Side-chain changes in a minibinder against a STAS domain-containing protein

A phenylalanine is the lone aromatic residue in a helical patch on the target, a STAS domain-containing protein from Alphaproteobacteria. All structures and binding outcomes here are computer predictions, not measurements.

Target sequence: MAEAADSRIVALPAIVDLDALDFVRDGLIEAVELGAVRVDASQVERVSTNALFMLVSAAETAKRNSVGFEISGASAPIKAAIDRLGLAHAFSGLMKG

Starting minibinder, 63 residues: MSLLKKEQSKAFFNTAAKYIKNSGLSKEEKKEQIDIAKAGLKKIFDVDVTDEEIEEAVKNYKN

Predicted complex (target, then binder):
Amino acid sequence: MAEAADSRIVALPAIVDLDALDFVRDGLIEAVELGAVRVDASQVERVSTNALFMLVSAAETAKRNSVGFEISGASAPIKAAIDRLGLAHAFSGLMKG
Amino acid sequence: MSLLKKEQSKAFFNTAAKYIKNSGLSKEEKKEQIDIAKAGLKKIFDVDVTDEEIEEAVKNYKN
Repeated sequence: MAEAADSRIVALPAIVDLDALDFVRDGLIEAVELGAVRVDASQVERVSTNALFMLVSAAETAKRNSVGFEISGASAPIKAAIDRLGLAHAFSGLMKG
Repeated sequence: MSLLKKEQSKAFFNTAAKYIKNSGLSKEEKKEQIDIAKAGLKKIFDVDVTDEEIEEAVKNYKN
């Protein structure tokens, strides 16, 4: 079964700040509409509180719509931010690798 | 606008309320986090909420 690998990976930029949130939000919504959300967090060097809230909210939206959601390659910086904000439980089961 | 965007904005609001309730922050720090969440809702989803709405959600959030 061939996989359409390039169709809907949402790649987070190195700096996920307020300026990045418009296009990341749009990418996440589009991926939900297409039926699977895959987030590549491997390049993240810095991430804002609101960016993490946006990721959790996208995962909840996907769940409500029976759409799979996973985060791959999460970097040490994004993992540390998740832990600092007490969001580890919200991201549990979403992280691959 | 889109239904998914509206759904996500509500989930964002609830995520922020949960964080603020469970954060262990001082009352002053929680006020600051409320302001940050309001800015995020406005920037990301074009949604306006009041401090009172977030404070009520924080108080009523069930752990």

Each mutant is made from the parent, the best binder so far. Residues belong to the binder unless identified as the target's.

What would you expect Q33N/I36E/F45Y to do to binding? Probably nothing, so the parent stays. In helix 2, Y45 trades packing against target R25 for a hydrogen bond to target S57, while E36 keeps the backbone bond to target N50. Q8 loses its bond to target M54 but reaches target T61, so gains and losses may cancel.

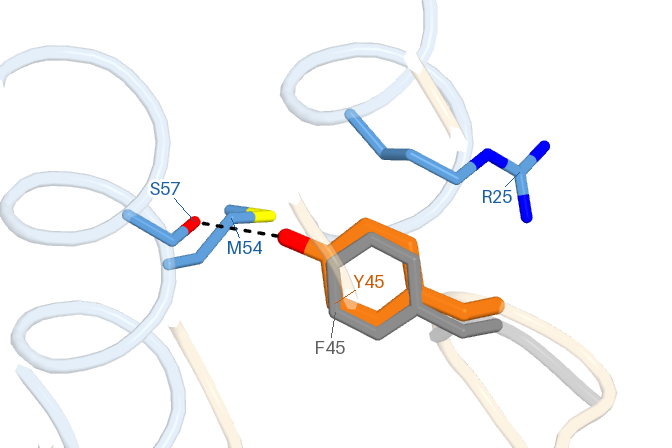
F45Y beside target R25, M54 and S57, with the old side chain gray, the new one orange and target residues blue. These views use one predicted model apiece and draw its polar contacts as dashes; only those that persist from model to model count as bonds in the text.

What is the net effect of K5R/A11I/F45M? A large predicted loss in binding. In helix 1, I11 reaches beyond target S57 to E60 and R64, but R5 keeps a positive charge near target R25, and neither R5 nor M45 packs against that arginine. Q8 loses its hydrogen bonds to target M54 and S57, perhaps displaced by the added bulk nearby.

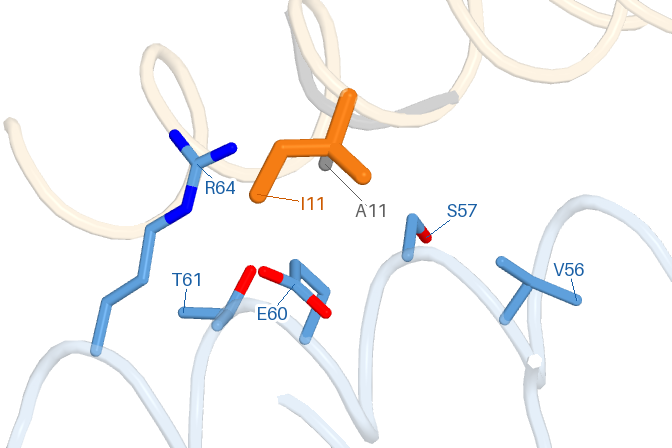
A11I with target S57, E60 and R64.

Would S2D/Q33H/A37L compromise the binder's hold? Yes, it likely would. The original residues, in the opening loop and helix 2, only graze the target, and their replacements add no firm contact. Q8 again loses its hydrogen bonds, suggesting an indirect effect.

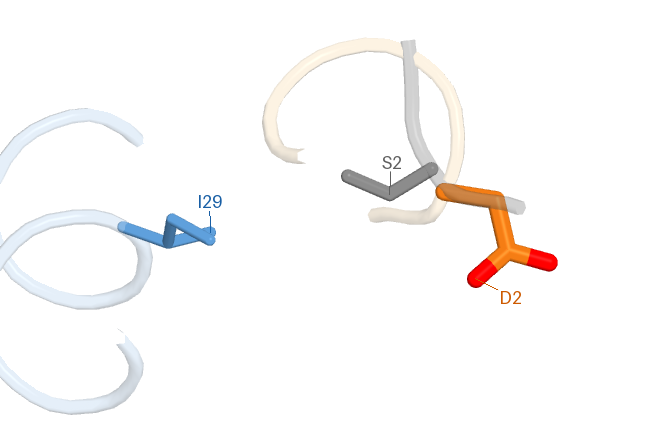
S2D near target I29.

How should F12L/Q33N/I36W affect binding strength? It probably weakens it greatly. In the parent, F12 of helix 1 rests against target N50, F53 and M54. The mutant cannot be placed reliably on the target, so no contacts reveal which change is responsible.

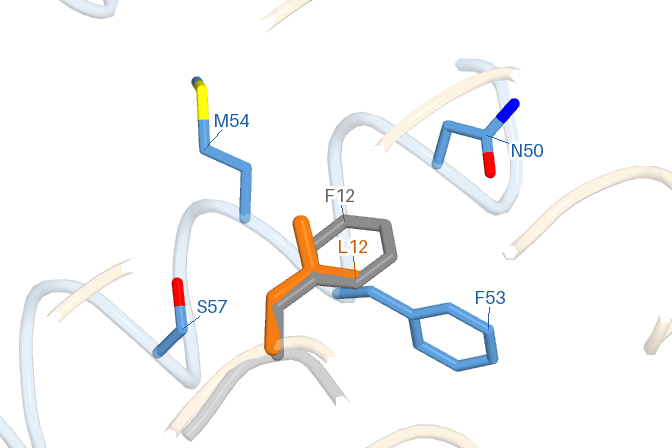
F12L with target N50, F53 and M54.

On balance, what does Q8W do? It brings a large predicted gain in binding and becomes the parent. This helix 1 tryptophan keeps glutamine's hydrogen bonds to target S57 and the M54 backbone. Its packing spreads beyond target S57 and A58 to R25, L28, I29, M54 and T61, suggesting that the broad ring fills a largely nonpolar groove between target helices.

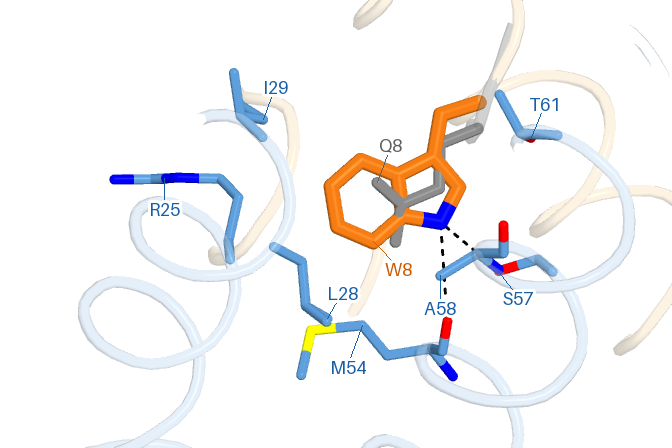
Q8W among target R25, L28, I29, M54, S57, A58 and T61.

Is L4K likely to loosen the hold? Yes, a weaker hold is predicted. Leucine in helix 1 lies against target V32, whereas lysine only brushes target N65, and K5 loses contact with target I29. Although L3 takes over at target V32, this nonpolar edge seems to suit leucine better than a charged side chain.

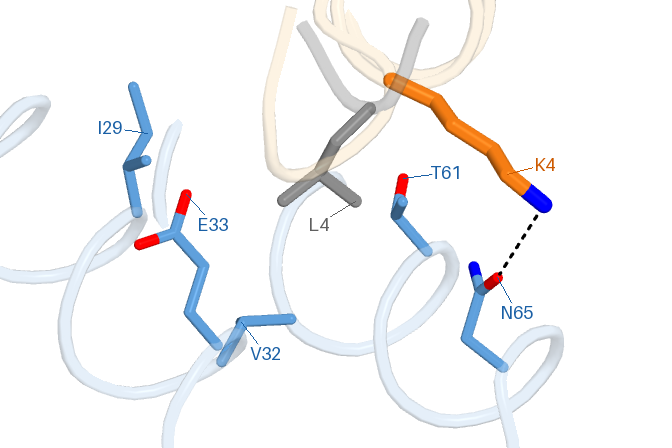
L4K near target I29, V32 and N65.

What, if anything, would L4N/F12M/Y19H do to binding? Probably weaken it sharply. Along helix 1, M12 and H19 keep their predecessors' partners, and H19 adds a hydrogen bond to the target L85 backbone, but N4 leaves target V32. Reduced hydrophobic burial is a plausible cause, though no single change can be blamed.

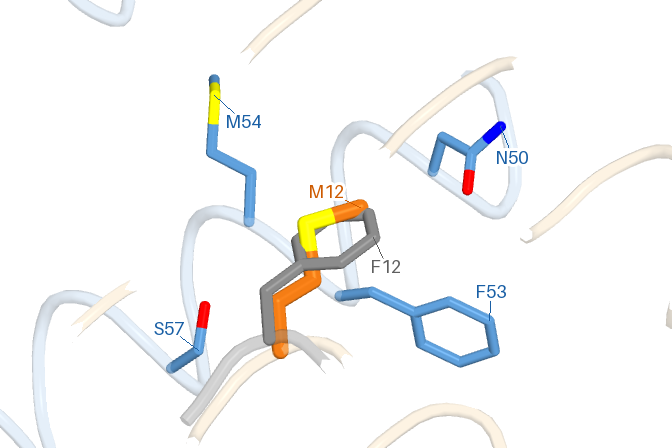
F12M with target N50, F53 and M54.

What is the overall result of Y19W/S23A/Q33F? A predicted gain in binding, and all three changes carry forward. W19 retains target F53 and L85, adds L87 and hydrogen-bonds to the L85 backbone. F33 settles against target T49, which glutamine only skimmed, while position 23 stays off the interface. Broader aromatic packing may outweigh W8's lost bond to the target M54 backbone.

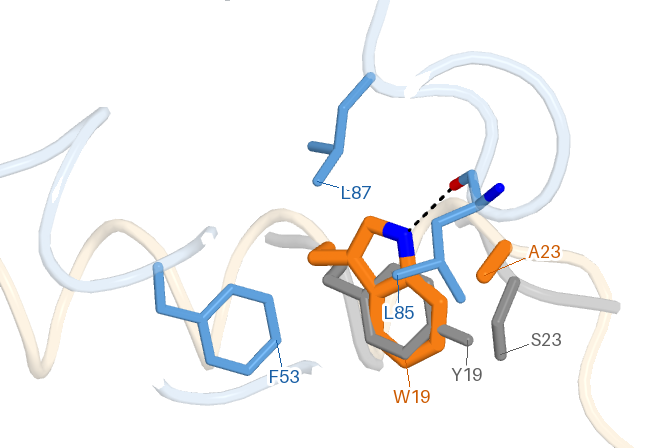
Y19W and S23A with target F53, L85 and L87.

Would E7M undermine the binder's grip? Unlikely; the grip probably stays the same, and the parent is kept. Glutamate in helix 1 touches target T61 and hydrogen-bonds to target N65, while methionine leans on target R64 instead, apparently an even trade.

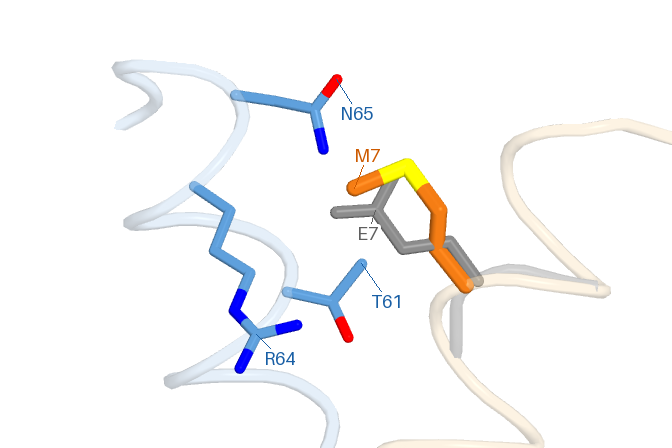
E7M beside target T61, R64 and N65.

What would you anticipate for binding with E7M/I54L/Y61H? Probably no difference, so none of these is adopted. M7 now only grazes target T61, R64 and N65. Binder positions 54, in helix 3, and 61, in a loop, make no lasting target contact before or after.

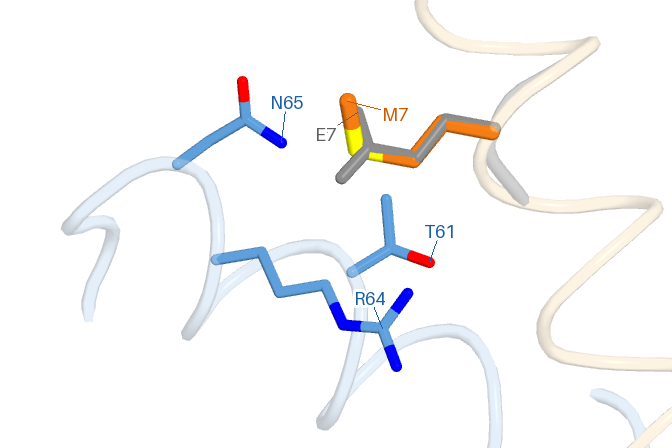
E7M in this triple mutant, with target T61, R64 and N65.

Where does K5W/W8T/W19V leave binding overall? Far weaker, by prediction. T8 shifts toward target E60, T61 and R64, abandoning much of the groove, and V19 loses the bond to the target L85 backbone. W5 takes up many of W8's former partners, but apparently cannot make up for the two lost rings.

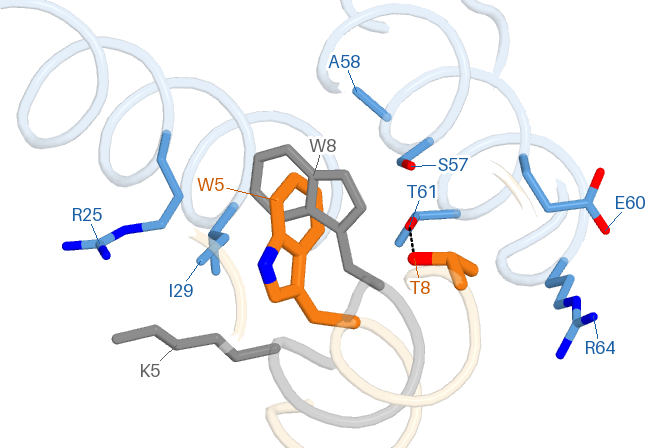
W8T and K5W with target R25, I29, S57, A58 and T61.

Would E7M/A17V/K30V compromise the hold? Unlikely; the hold probably tightens, and this mutant becomes the parent. M7 again swaps target T61 and N65 for R64, while positions 17 in helix 1 and 30 in helix 2 remain off the interface. Contacts do not explain the gain. Since E7M alone is neutral, one or both valines may help, perhaps through the binder's own fold.

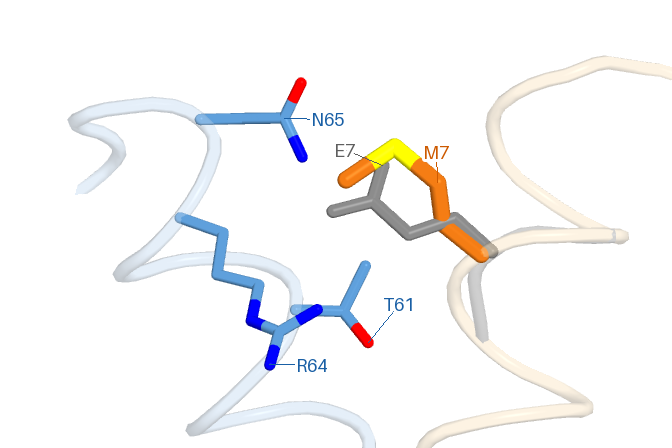
E7M shown with target T61, R64 and N65.

How would you expect binding to respond to A11Y/F12M/I36Y? It probably weakens. Y11 adds packing and a hydrogen bond to target R64, Y36 adds packing and bonds at target T49 and N50, and M12 keeps phenylalanine's partners. These richer contacts leave the loss unexplained, although every mutant replacing F12 fares poorly.

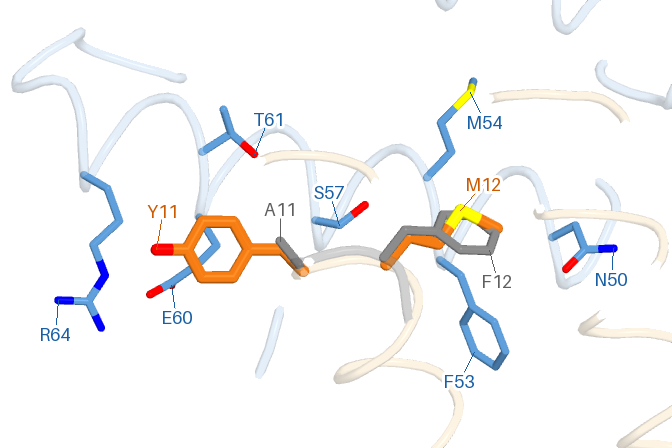
F12M and A11Y with target N50, F53, M54, S57 and R64.

What net effect does I36F/G40S/I44V have? A large loss in predicted binding. In helix 2, S40 hydrogen-bonds to target N50, which glycine only brushed, and V44 keeps isoleucine's partners. However, position 36 loses its backbone bond to target N50, F12 loses its packing there, and K43 no longer packs against target D19 and D22. Serine may crowd a close approach, but its effect is not isolated.

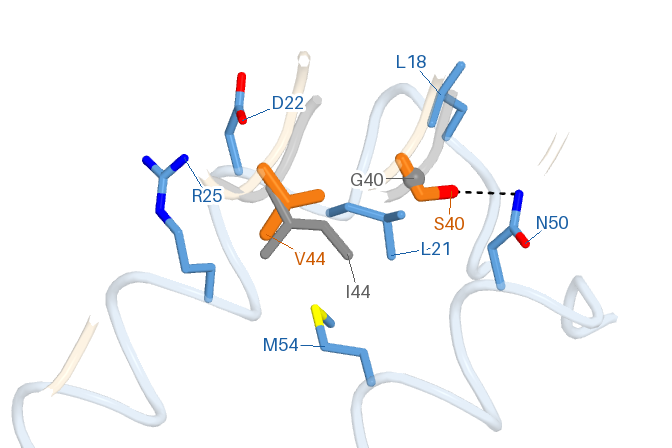
I44V and G40S with target L18, L21, R25, N50 and M54.

Is L4F/F33M/I36V likely to loosen the grip? No, it probably stays the same, and the parent remains. F4 keeps target V32 while exchanging I29 for T61 and A62. M33 still meets target T49, and V36 preserves the backbone bond to target N50, so these hydrophobic replacements seem to do equivalent jobs.

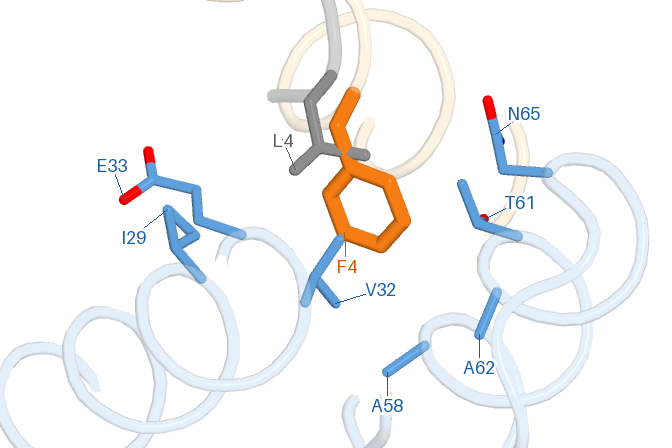
L4F among target I29, V32, T61 and A62.

What would F33L do to binding strength? Probably reduce it greatly. Phenylalanine rests on target T49, while leucine makes no stable target contact. Because methionine keeps that contact in the previous mutant, reach or shape may matter more than aromaticity, though this hardly explains the size of the loss.

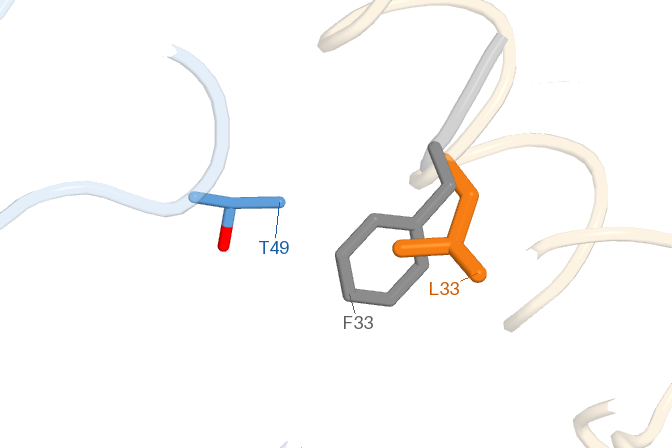
F33L beside target T49.

The best design carries E7M/Q8W/A17V/Y19W/S23A/K30V/Q33F and is predicted to bind far better than the start, with a confidently modelled interface.

Final sequence: MSLLKKMWSKAFFNTAVKWIKNAGLSKEEVKEFIDIAKAGLKKIFDVDVTDEEIEEAVKNYKN

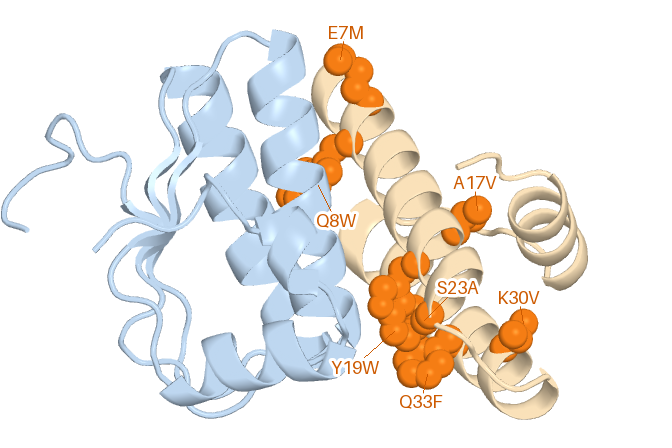
The whole final complex, with the target pale blue, the binder pale orange and side chains that differ from the start as orange spheres.

The predictions most clearly favor tryptophan at binder position 8, in the groove around target L28, I29, M54 and A58. They also favor F12 and W19 against target F53, though that evidence comes from combined changes. Position 4 suits a hydrophobic side chain against target V32, and position 33 suits phenylalanine, or perhaps methionine, against target T49. The best design also retains K43's salt bridge to target D22, I44's packing against target L21, R25 and M54, and position 36's backbone bond to target N50.

The predictions argue against lysine at 4 and leucine at 33 and, less directly, against smaller side chains at 8, 12 and 19 or disturbing the fit around target N50. Extra contacts alone do not ensure better predicted binding.